# Side-chain swaps in a minibinder against a GCN5-like N-acetyltransferase

The target was a GCN5-like N-acetyltransferase from Bacillota.

Target sequence: MRGLKGKTEVALSGKIDEADLKEILAEHDLAVRGDVSDYVVLKIDGRLCAAGRLVLSGRNCFHLEVFGVRGELRGRGIGGLLLSEIIKRPWKYCREAEGGGDYKSYRLTTVARGGAAGFYEKHGFRAFSFAALPPPYNTQCDDCPDRETCRPLPMVLEKER

Starting binder sequence: MSLPEKVKRFVAKNYPGARVLEIKRVEYKSKKGRKRYGFNVVFRAADGRRLHRFFNEHQVLRQ

Structure prediction before any mutation:
């Protein structure tokens, strides 16, 4: 994989990452959601390449609220590296789960957009329903003016460890 | 009803027992260049957790 030479790090974001996070989020038509320190980021040789935001949506339930790769770096497996790391231990990358210890089983939900369903399916997600998502994500796309172009699909991963 | 009051109502509906601590309205642009608005909200959940959540304005205005 060209462009993946160098040291890869996946960690929770800090204040130093604010400018890079704003850039990535703007490329994906997103405001900074929550605190800039709430993100999981993938860096290659210190350069922030991809980001996500996890919330604890219920007992043993996580929701991946934000997920994005820098546009010029798409197609290089960077998203897969970040998502694979999140799936191993979502509690590690979720500020709201700090101090809670390891989870033996969990559910991870998201809403795939723009035809990204195949990407999530390759990582073990399956189609889900909006009605089954935790509030307020179950209604986030109701009356959304961009729904037809966004083509949102709720998806779920369930892990037993 | 003001936008802040609509946000508090939305939070109460989706997080029963929650108490809103902070509301920040944010502006961003879609790929088509349209202005979009949402709210970064900090609130105390009924179980005592302090949560940060983002709500799109269209969610809040749907009453």
């Amino acid at each position: 994989m060209r462009g993946l030479k160098g040291k890869t790090e996946v960690a929770l974001s800090g204040k130093i990452d604010e400018a890079d996070l704003k850039e990535i989020l703007a490329e994906h038509d997103l405001a900074v959601r929550g605190d800039v320190s709430d993100y999981v980021v993938l860096k290659i040789d210190g350069r922030l390449c991809a980001a996500g935001r996890l919330v604890l949506s219920g007992r043993n339930c996580f929701h991946l609220e934000v997920f994005g790769v820098r546009g010029e770096l798409r197609g290089r497996g960077i998203g897969g590296l970040l998502l694979s790391e999140i799936i191993k231990r979502p509690w590690k990358y979720c500020r709201e789960a700090e101090g809670g210890g390891d989870y033996k089983s969990y559910r991870l939900t998201t809403v795939a957009r723009g035809g990204a369903a195949g990407f999530y399916e390759k990582h073990g997600f399956r189609a889900f329903s909006f009605a089954a998502l935790p509030p307020p994500y179950n209604t986030q796309c109701d009356d959304c003016p961009d729904r037809e172009t966004c083509r949102p699909l709720p998806m779920v991963l369930e892990k037993e460890r | 009803m003001s936008l802040p009051e609509k946000v508090k109502r939305f939070v109460a509906k989706n997080y029963p027992g929650a108490r809103v601590l902070e509301i920040k309205r944010v502006e961003y642009k879609s790929k088509k260049g349209r202005k979009r608005y949402g709210f970064n909200v900090v609130f105390r959940a009924a179980d005592g957790r302090r949560l940060h959540r983002f709500f799109n304005e269209h969610q809040v205005l749907r009453q």

All structures and binding outcomes were predicted from computer models of the interface, and none was measured.

## 1. Mutant R36T

In a word, the predicted effect of R36T was neutral, so the starting design remained the baseline, the best design so far. Binder R36, on strand 2, had formed a salt bridge with target D146. The shorter, uncharged threonine made no lasting contact, while binder Q59 gained one with target T139. The salt bridge apparently contributed little.

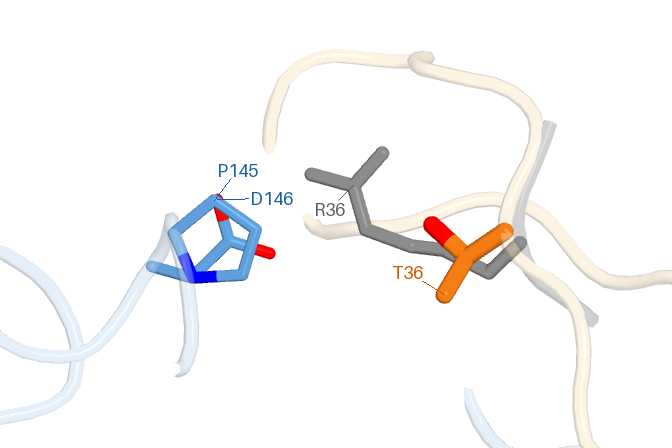
R36T is shown near target P145 and D146, with the old side chain in gray, the new one in orange and the target's residues in blue. These views use one predicted model apiece and draw its polar contacts as dashes; the discussion ignores those that don't recur across predictions.

## 2. Mutant K29A

Versus the baseline, K29A was predicted to bind about equally well and was not kept. Lysine and alanine at this strand 1 position both only grazed target D29, so the swap had little interaction to disturb.

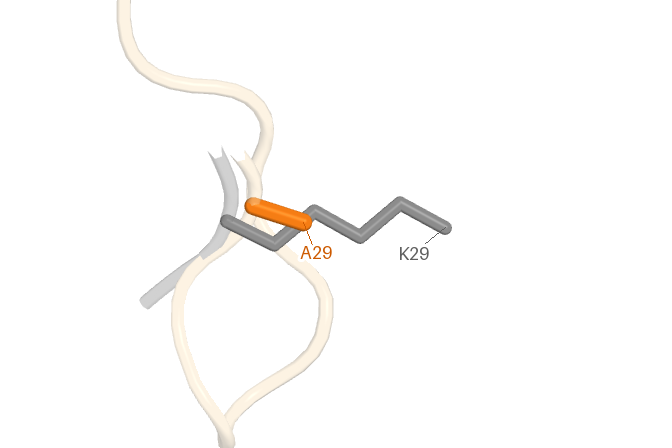
K29A is shown with no target residue close enough to be drawn.

## 3. Mutant R53Q

R53Q left the design a far weaker predicted binder and was discarded. Binder R53, on strand 3, had rested against target V55, hydrogen-bonded to the backbone of target L56 and formed a salt bridge with target E96, despite the like charge of target R53 nearby. Glutamine is shorter and uncharged, and probably could not fill these roles together. The mutant could not be placed reliably on the target, so its contacts were unknown.

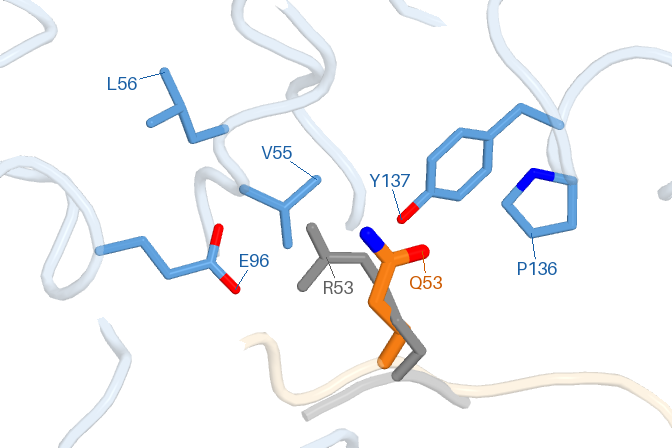
R53Q is shown with target V55, L56, E96, P136 and Y137.

## 4. Mutant N56H

The prediction was that N56H strengthened binding, and this mutant became the baseline. On binder strand 3, asparagine had only brushed target R33 and Q140, whereas histidine lay against Q140. Binder H58 also gained contact with target P145, while binder K31 lost its backbone hydrogen bond to target D29. The broader ring may have fitted better beside Q140, although that contact came and went in later models.

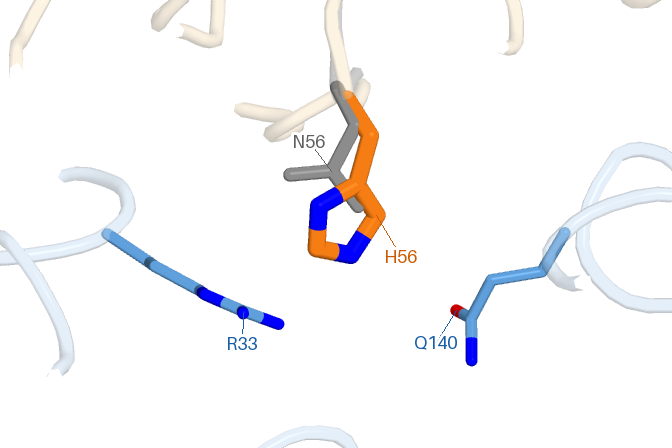
N56H is shown with target R33 and Q140.

## 5. Mutant S30N/F54W

The predicted result of S30N with F54W was, in a word, better, and both swaps joined N56H in the baseline. On binder strand 1, S30 had scarcely reached target D29 and D146, but N30 sat against D146 and hydrogen-bonded to it. On strand 3, W54 kept phenylalanine's contact with target R33 and extended to target A31, which binder V26 ceased to press against. The amide's hydrogen bond, the larger ring or both could explain the gain, since neither swap was tested alone.

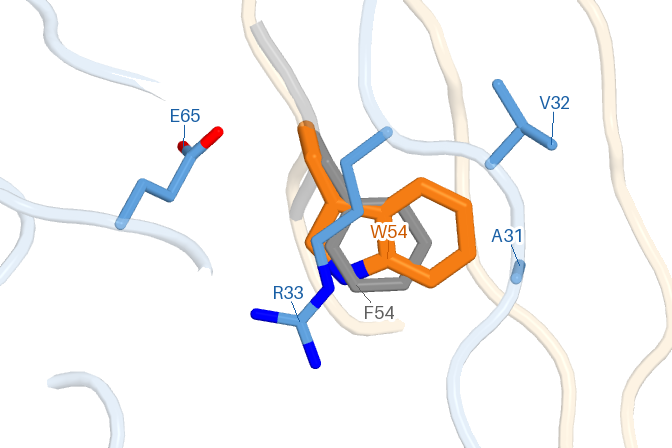
F54W is shown with target A31, V32, R33 and E65.

## 6. Mutant R62I

Against the baseline, R62I had about the same predicted binding and was not adopted. Binder R62, on helix 2, had formed salt bridges with target D142 and D143. Isoleucine gave these up and simply leaned on D143. Charge pairing with this acidic loop seemed dispensable, perhaps because water competes well for such charges.

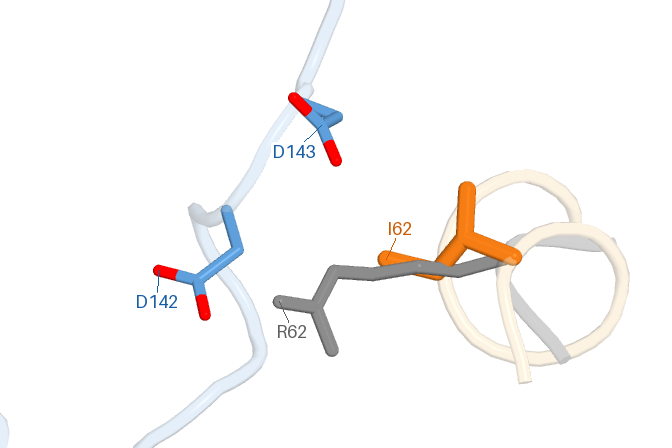
R62I is shown with target D142 and D143.

## 7. Mutant N40Y

N40Y made the design a far weaker binder in the predictions and was rejected. Binder N40, on strand 2, had hydrogen-bonded to the backbone of target V32 and G34. Tyrosine kept the contact with target R33 but lost those bonds, and binder Y28 and W54 both lost contact with target A31. A compact amide probably suited this loop's backbone, while the bulky ring appeared to disturb the neighboring fit.

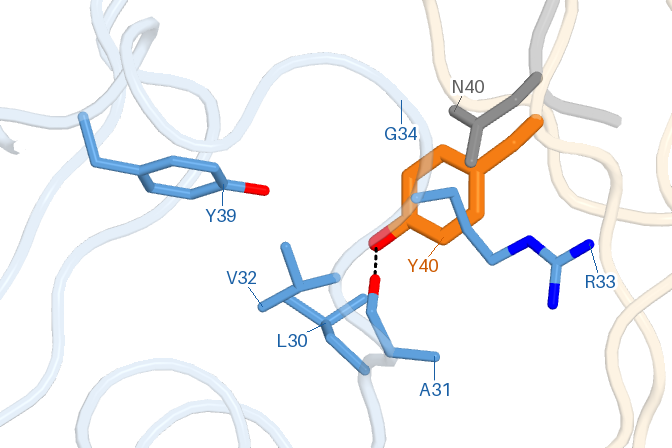
N40Y is shown with target L30, A31, V32, R33, G34 and Y39.

## 8. Mutant K31R

The models suggested that K31R left binding essentially unchanged, and the baseline stood. Binder K31, in a loop, had lain against target D29 and T149. Arginine formed a salt bridge with D29, but left T149 and approached the positive charge of target R113. Attraction and repulsion may have offset each other.

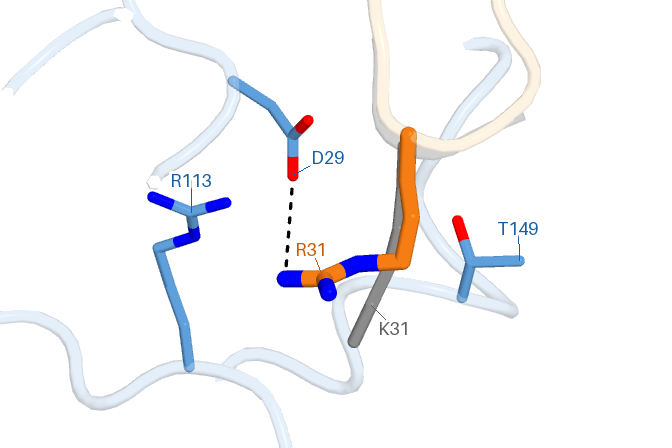
K31R is shown with target D29, R113 and T149.

## 9. Mutant Y15F/H58E

In short, Y15F with H58E was predicted to be neutral, and neither swap was kept. Binder loop residue Y15 had rested on target P136, which phenylalanine only skimmed. On helix 2, H58 had hydrogen-bonded to the backbone of target Q140 and contacted target D143, C144 and P145, but glutamate hardly engaged this stretch.

Elsewhere, binder N14 shifted from target P136 to P135, binder H56 settled against target Q140, and binder Q59 gained a hydrogen bond to target T139. Binder K31 and R62 lost some packing. The gains may have balanced the losses.

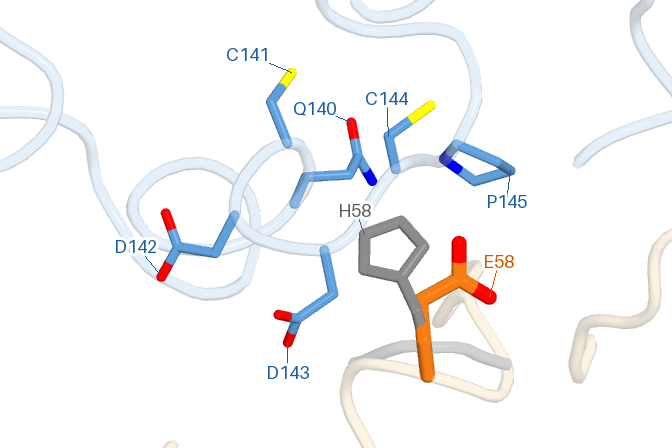
H58E is shown with target residues Q140 through P145.

## 10. Mutant Y15R/W54F

Compared with the baseline, Y15R with W54F was predicted to bind far worse, and both swaps were dropped. Binder R15 lost tyrosine's contact with target P136 and only brushed target L56. Binder F54 kept target R33 but lost A31, which binder V26 contacted again. Losing the aromatic ring at position 15, adding a charge there or shrinking the ring at 54 could each have contributed, and this mutant did not separate them.

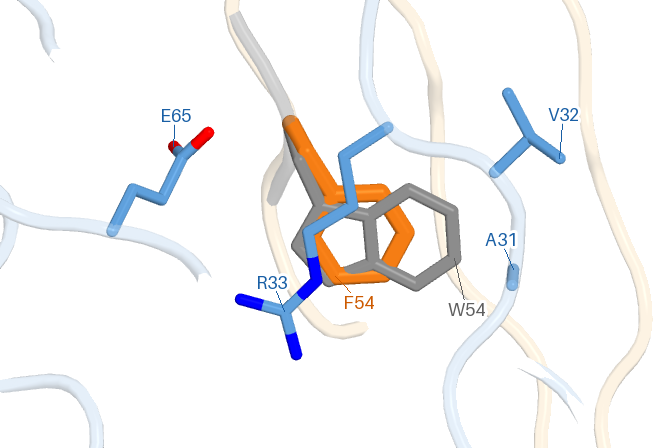
W54F is shown with target A31, V32, R33 and E65.

## 11. Mutant R53Q/R62K

R53Q with R62K yielded a weaker predicted binder and was not carried forward. Binder Q53 hydrogen-bonded to target E96, but lacked arginine's salt bridge and its contacts with target V55 and L56. Binder K62 still touched target D142 but formed a salt bridge only with D143. R53Q was the likelier cause, since it had been damaging alone, whereas position 62 had tolerated even isoleucine.

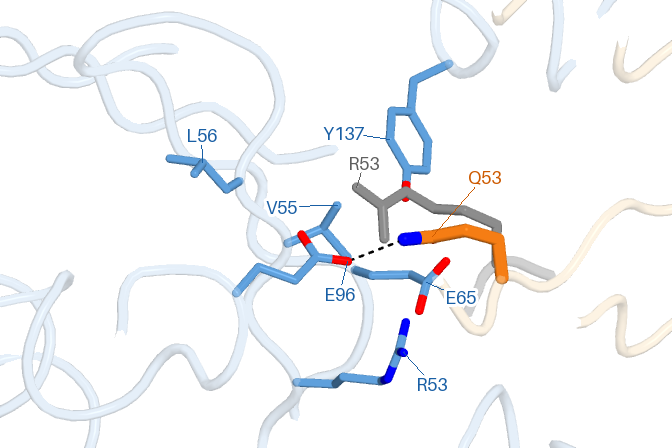
Binder swap R53Q is shown with target R53, V55, L56, E65, E96 and Y137.

## 12. Mutant V26S/Q59A

V26S with Q59A was expected to leave binding much as it was, so the baseline was retained. On binder strand 1, valine and serine alike made only glancing contact with target A31. On helix 2, alanine lost glutamine's hydrogen bond to the backbone of target P136 and its contact with target Q140. Either these mattered little, or new contacts compensated: binder Y28 reached target D29 and L30, and binder R62 settled against target D143.

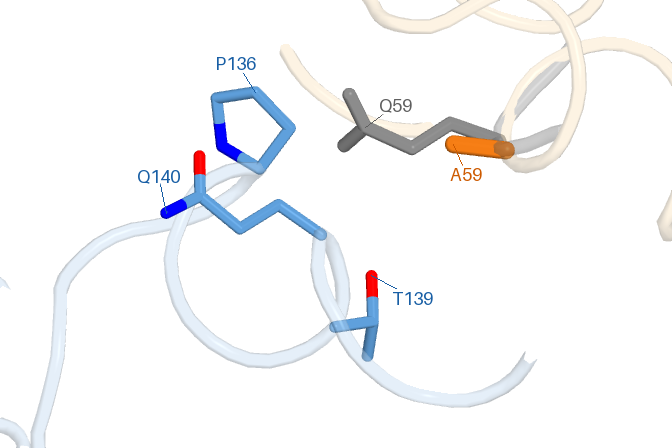
Q59A is shown with target P136, T139 and Q140.

## 13. Mutant H56D

The computed effect of H56D was, in a word, neutral, and histidine stayed. In this baseline, binder H56 only lightly touched target R33 and Q140. Aspartate formed a salt bridge with R33 and a hydrogen bond with Q140. The contacts alone did not explain why no gain followed, though the cost of stripping water from a carboxylate may have played a part.

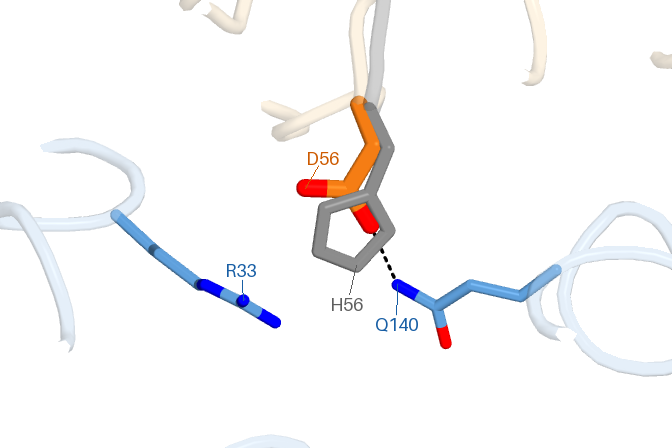
H56D is shown with target R33 and Q140.

## 14. Mutant R62L

Relative to the baseline, R62L was predicted to bind about as well and was set aside. Like isoleucine, leucine lost the salt bridges to target D142 and D143 and rested against D143. This supported the inference that binder position 62 did not need a positive charge.

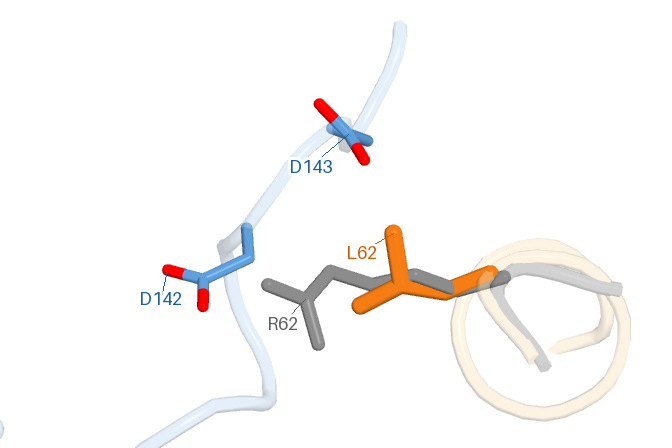
R62L is shown with target D142 and D143.

## 15. Mutant F10V/K31L

F10V with K31L left the design an about equally good predicted binder, and neither swap was adopted. On binder helix 1, the smaller valine lost phenylalanine's contact with target P136. Binder L31 kept lysine's contacts with target D29 and T149 and added C150. Binder Q59 lost its hydrogen bond to target P136, and binder R62 disengaged from target D142. Leucine's added packing may have offset these losses, or each change may have been minor.

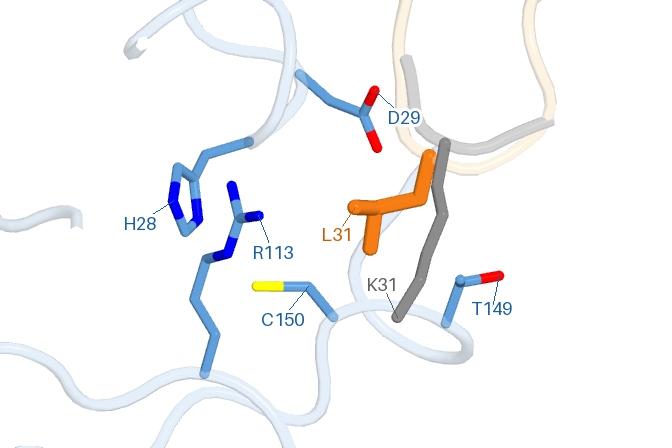
K31L is shown with target H28, D29, R113, T149 and C150.

## 16. Mutant Q59N

The prediction was that Q59N left binding about the same, and it was not kept. The shorter amide stayed against target Q140, but its hydrogen bonding moved from the backbone of target P136 to that of T139 and Q140. Binder R62 shifted away from target D142 toward D143. This part of the target seemed to accept either arrangement.

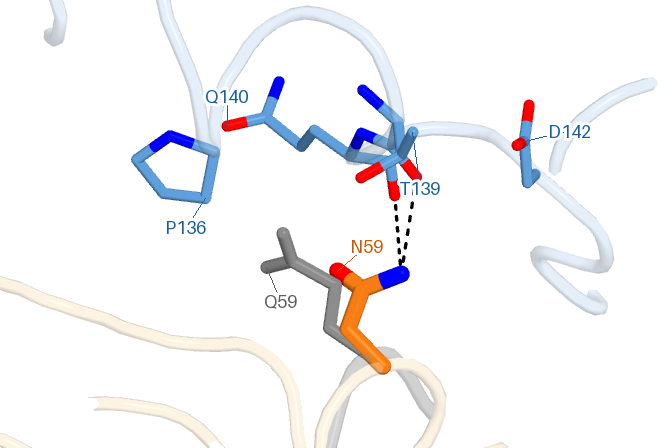
Q59N is shown with target P136, T139, Q140 and D142.

## Final design

The best design was mutant 5, carrying N56H, S30N and F54W. It was predicted to bind far better than the starting design, and its interface was modelled with confidence.

Final binder sequence: MSLPEKVKRFVAKNYPGARVLEIKRVEYKNKKGRKRYGFNVVFRAADGRRLHRWFHEHQVLRQ

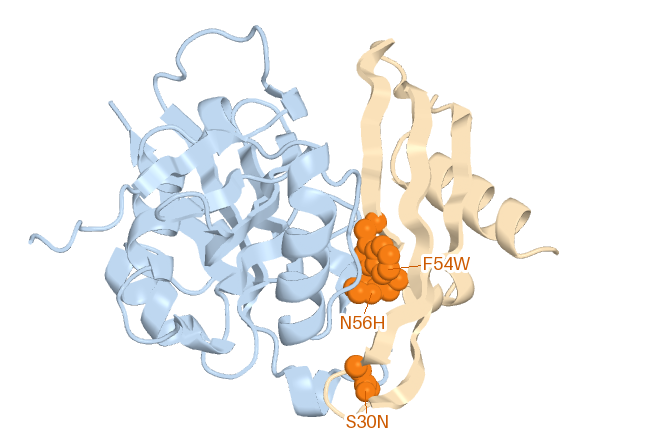
The final complex is shown with the target in pale blue, the binder in pale orange and the side chains that differ from the start as orange spheres.

## What the target wants from a binder

The predictions most clearly favored keeping binder R53 and N40. Position 53 was best served by a long, positive side chain that reached target E96, V55 and the L56 backbone together. Position 40 was best served by a small amide bonded to the backbone of target V32 and G34.

The models also favored histidine over asparagine at binder position 56, near target R33 and Q140, with aspartate doing about as well as histidine. They favored N30 and W54 as a pair, placing a hydrogen-bond donor at target D146 and a large aromatic ring against target A31 and R33.

Binder positions 29, 31, 36, 59 and 62 tolerated single swaps, while F10V, Y15F, V26S and H58E were tolerated within pairs. Adding salt bridges to target D29 or R33, or removing those to D142, D143 or D146, made little predicted difference. The changes that the predictions argued against were shortening and neutralizing binder R53, placing a bulky ring at position 40, and combining Y15R with the loss of W54.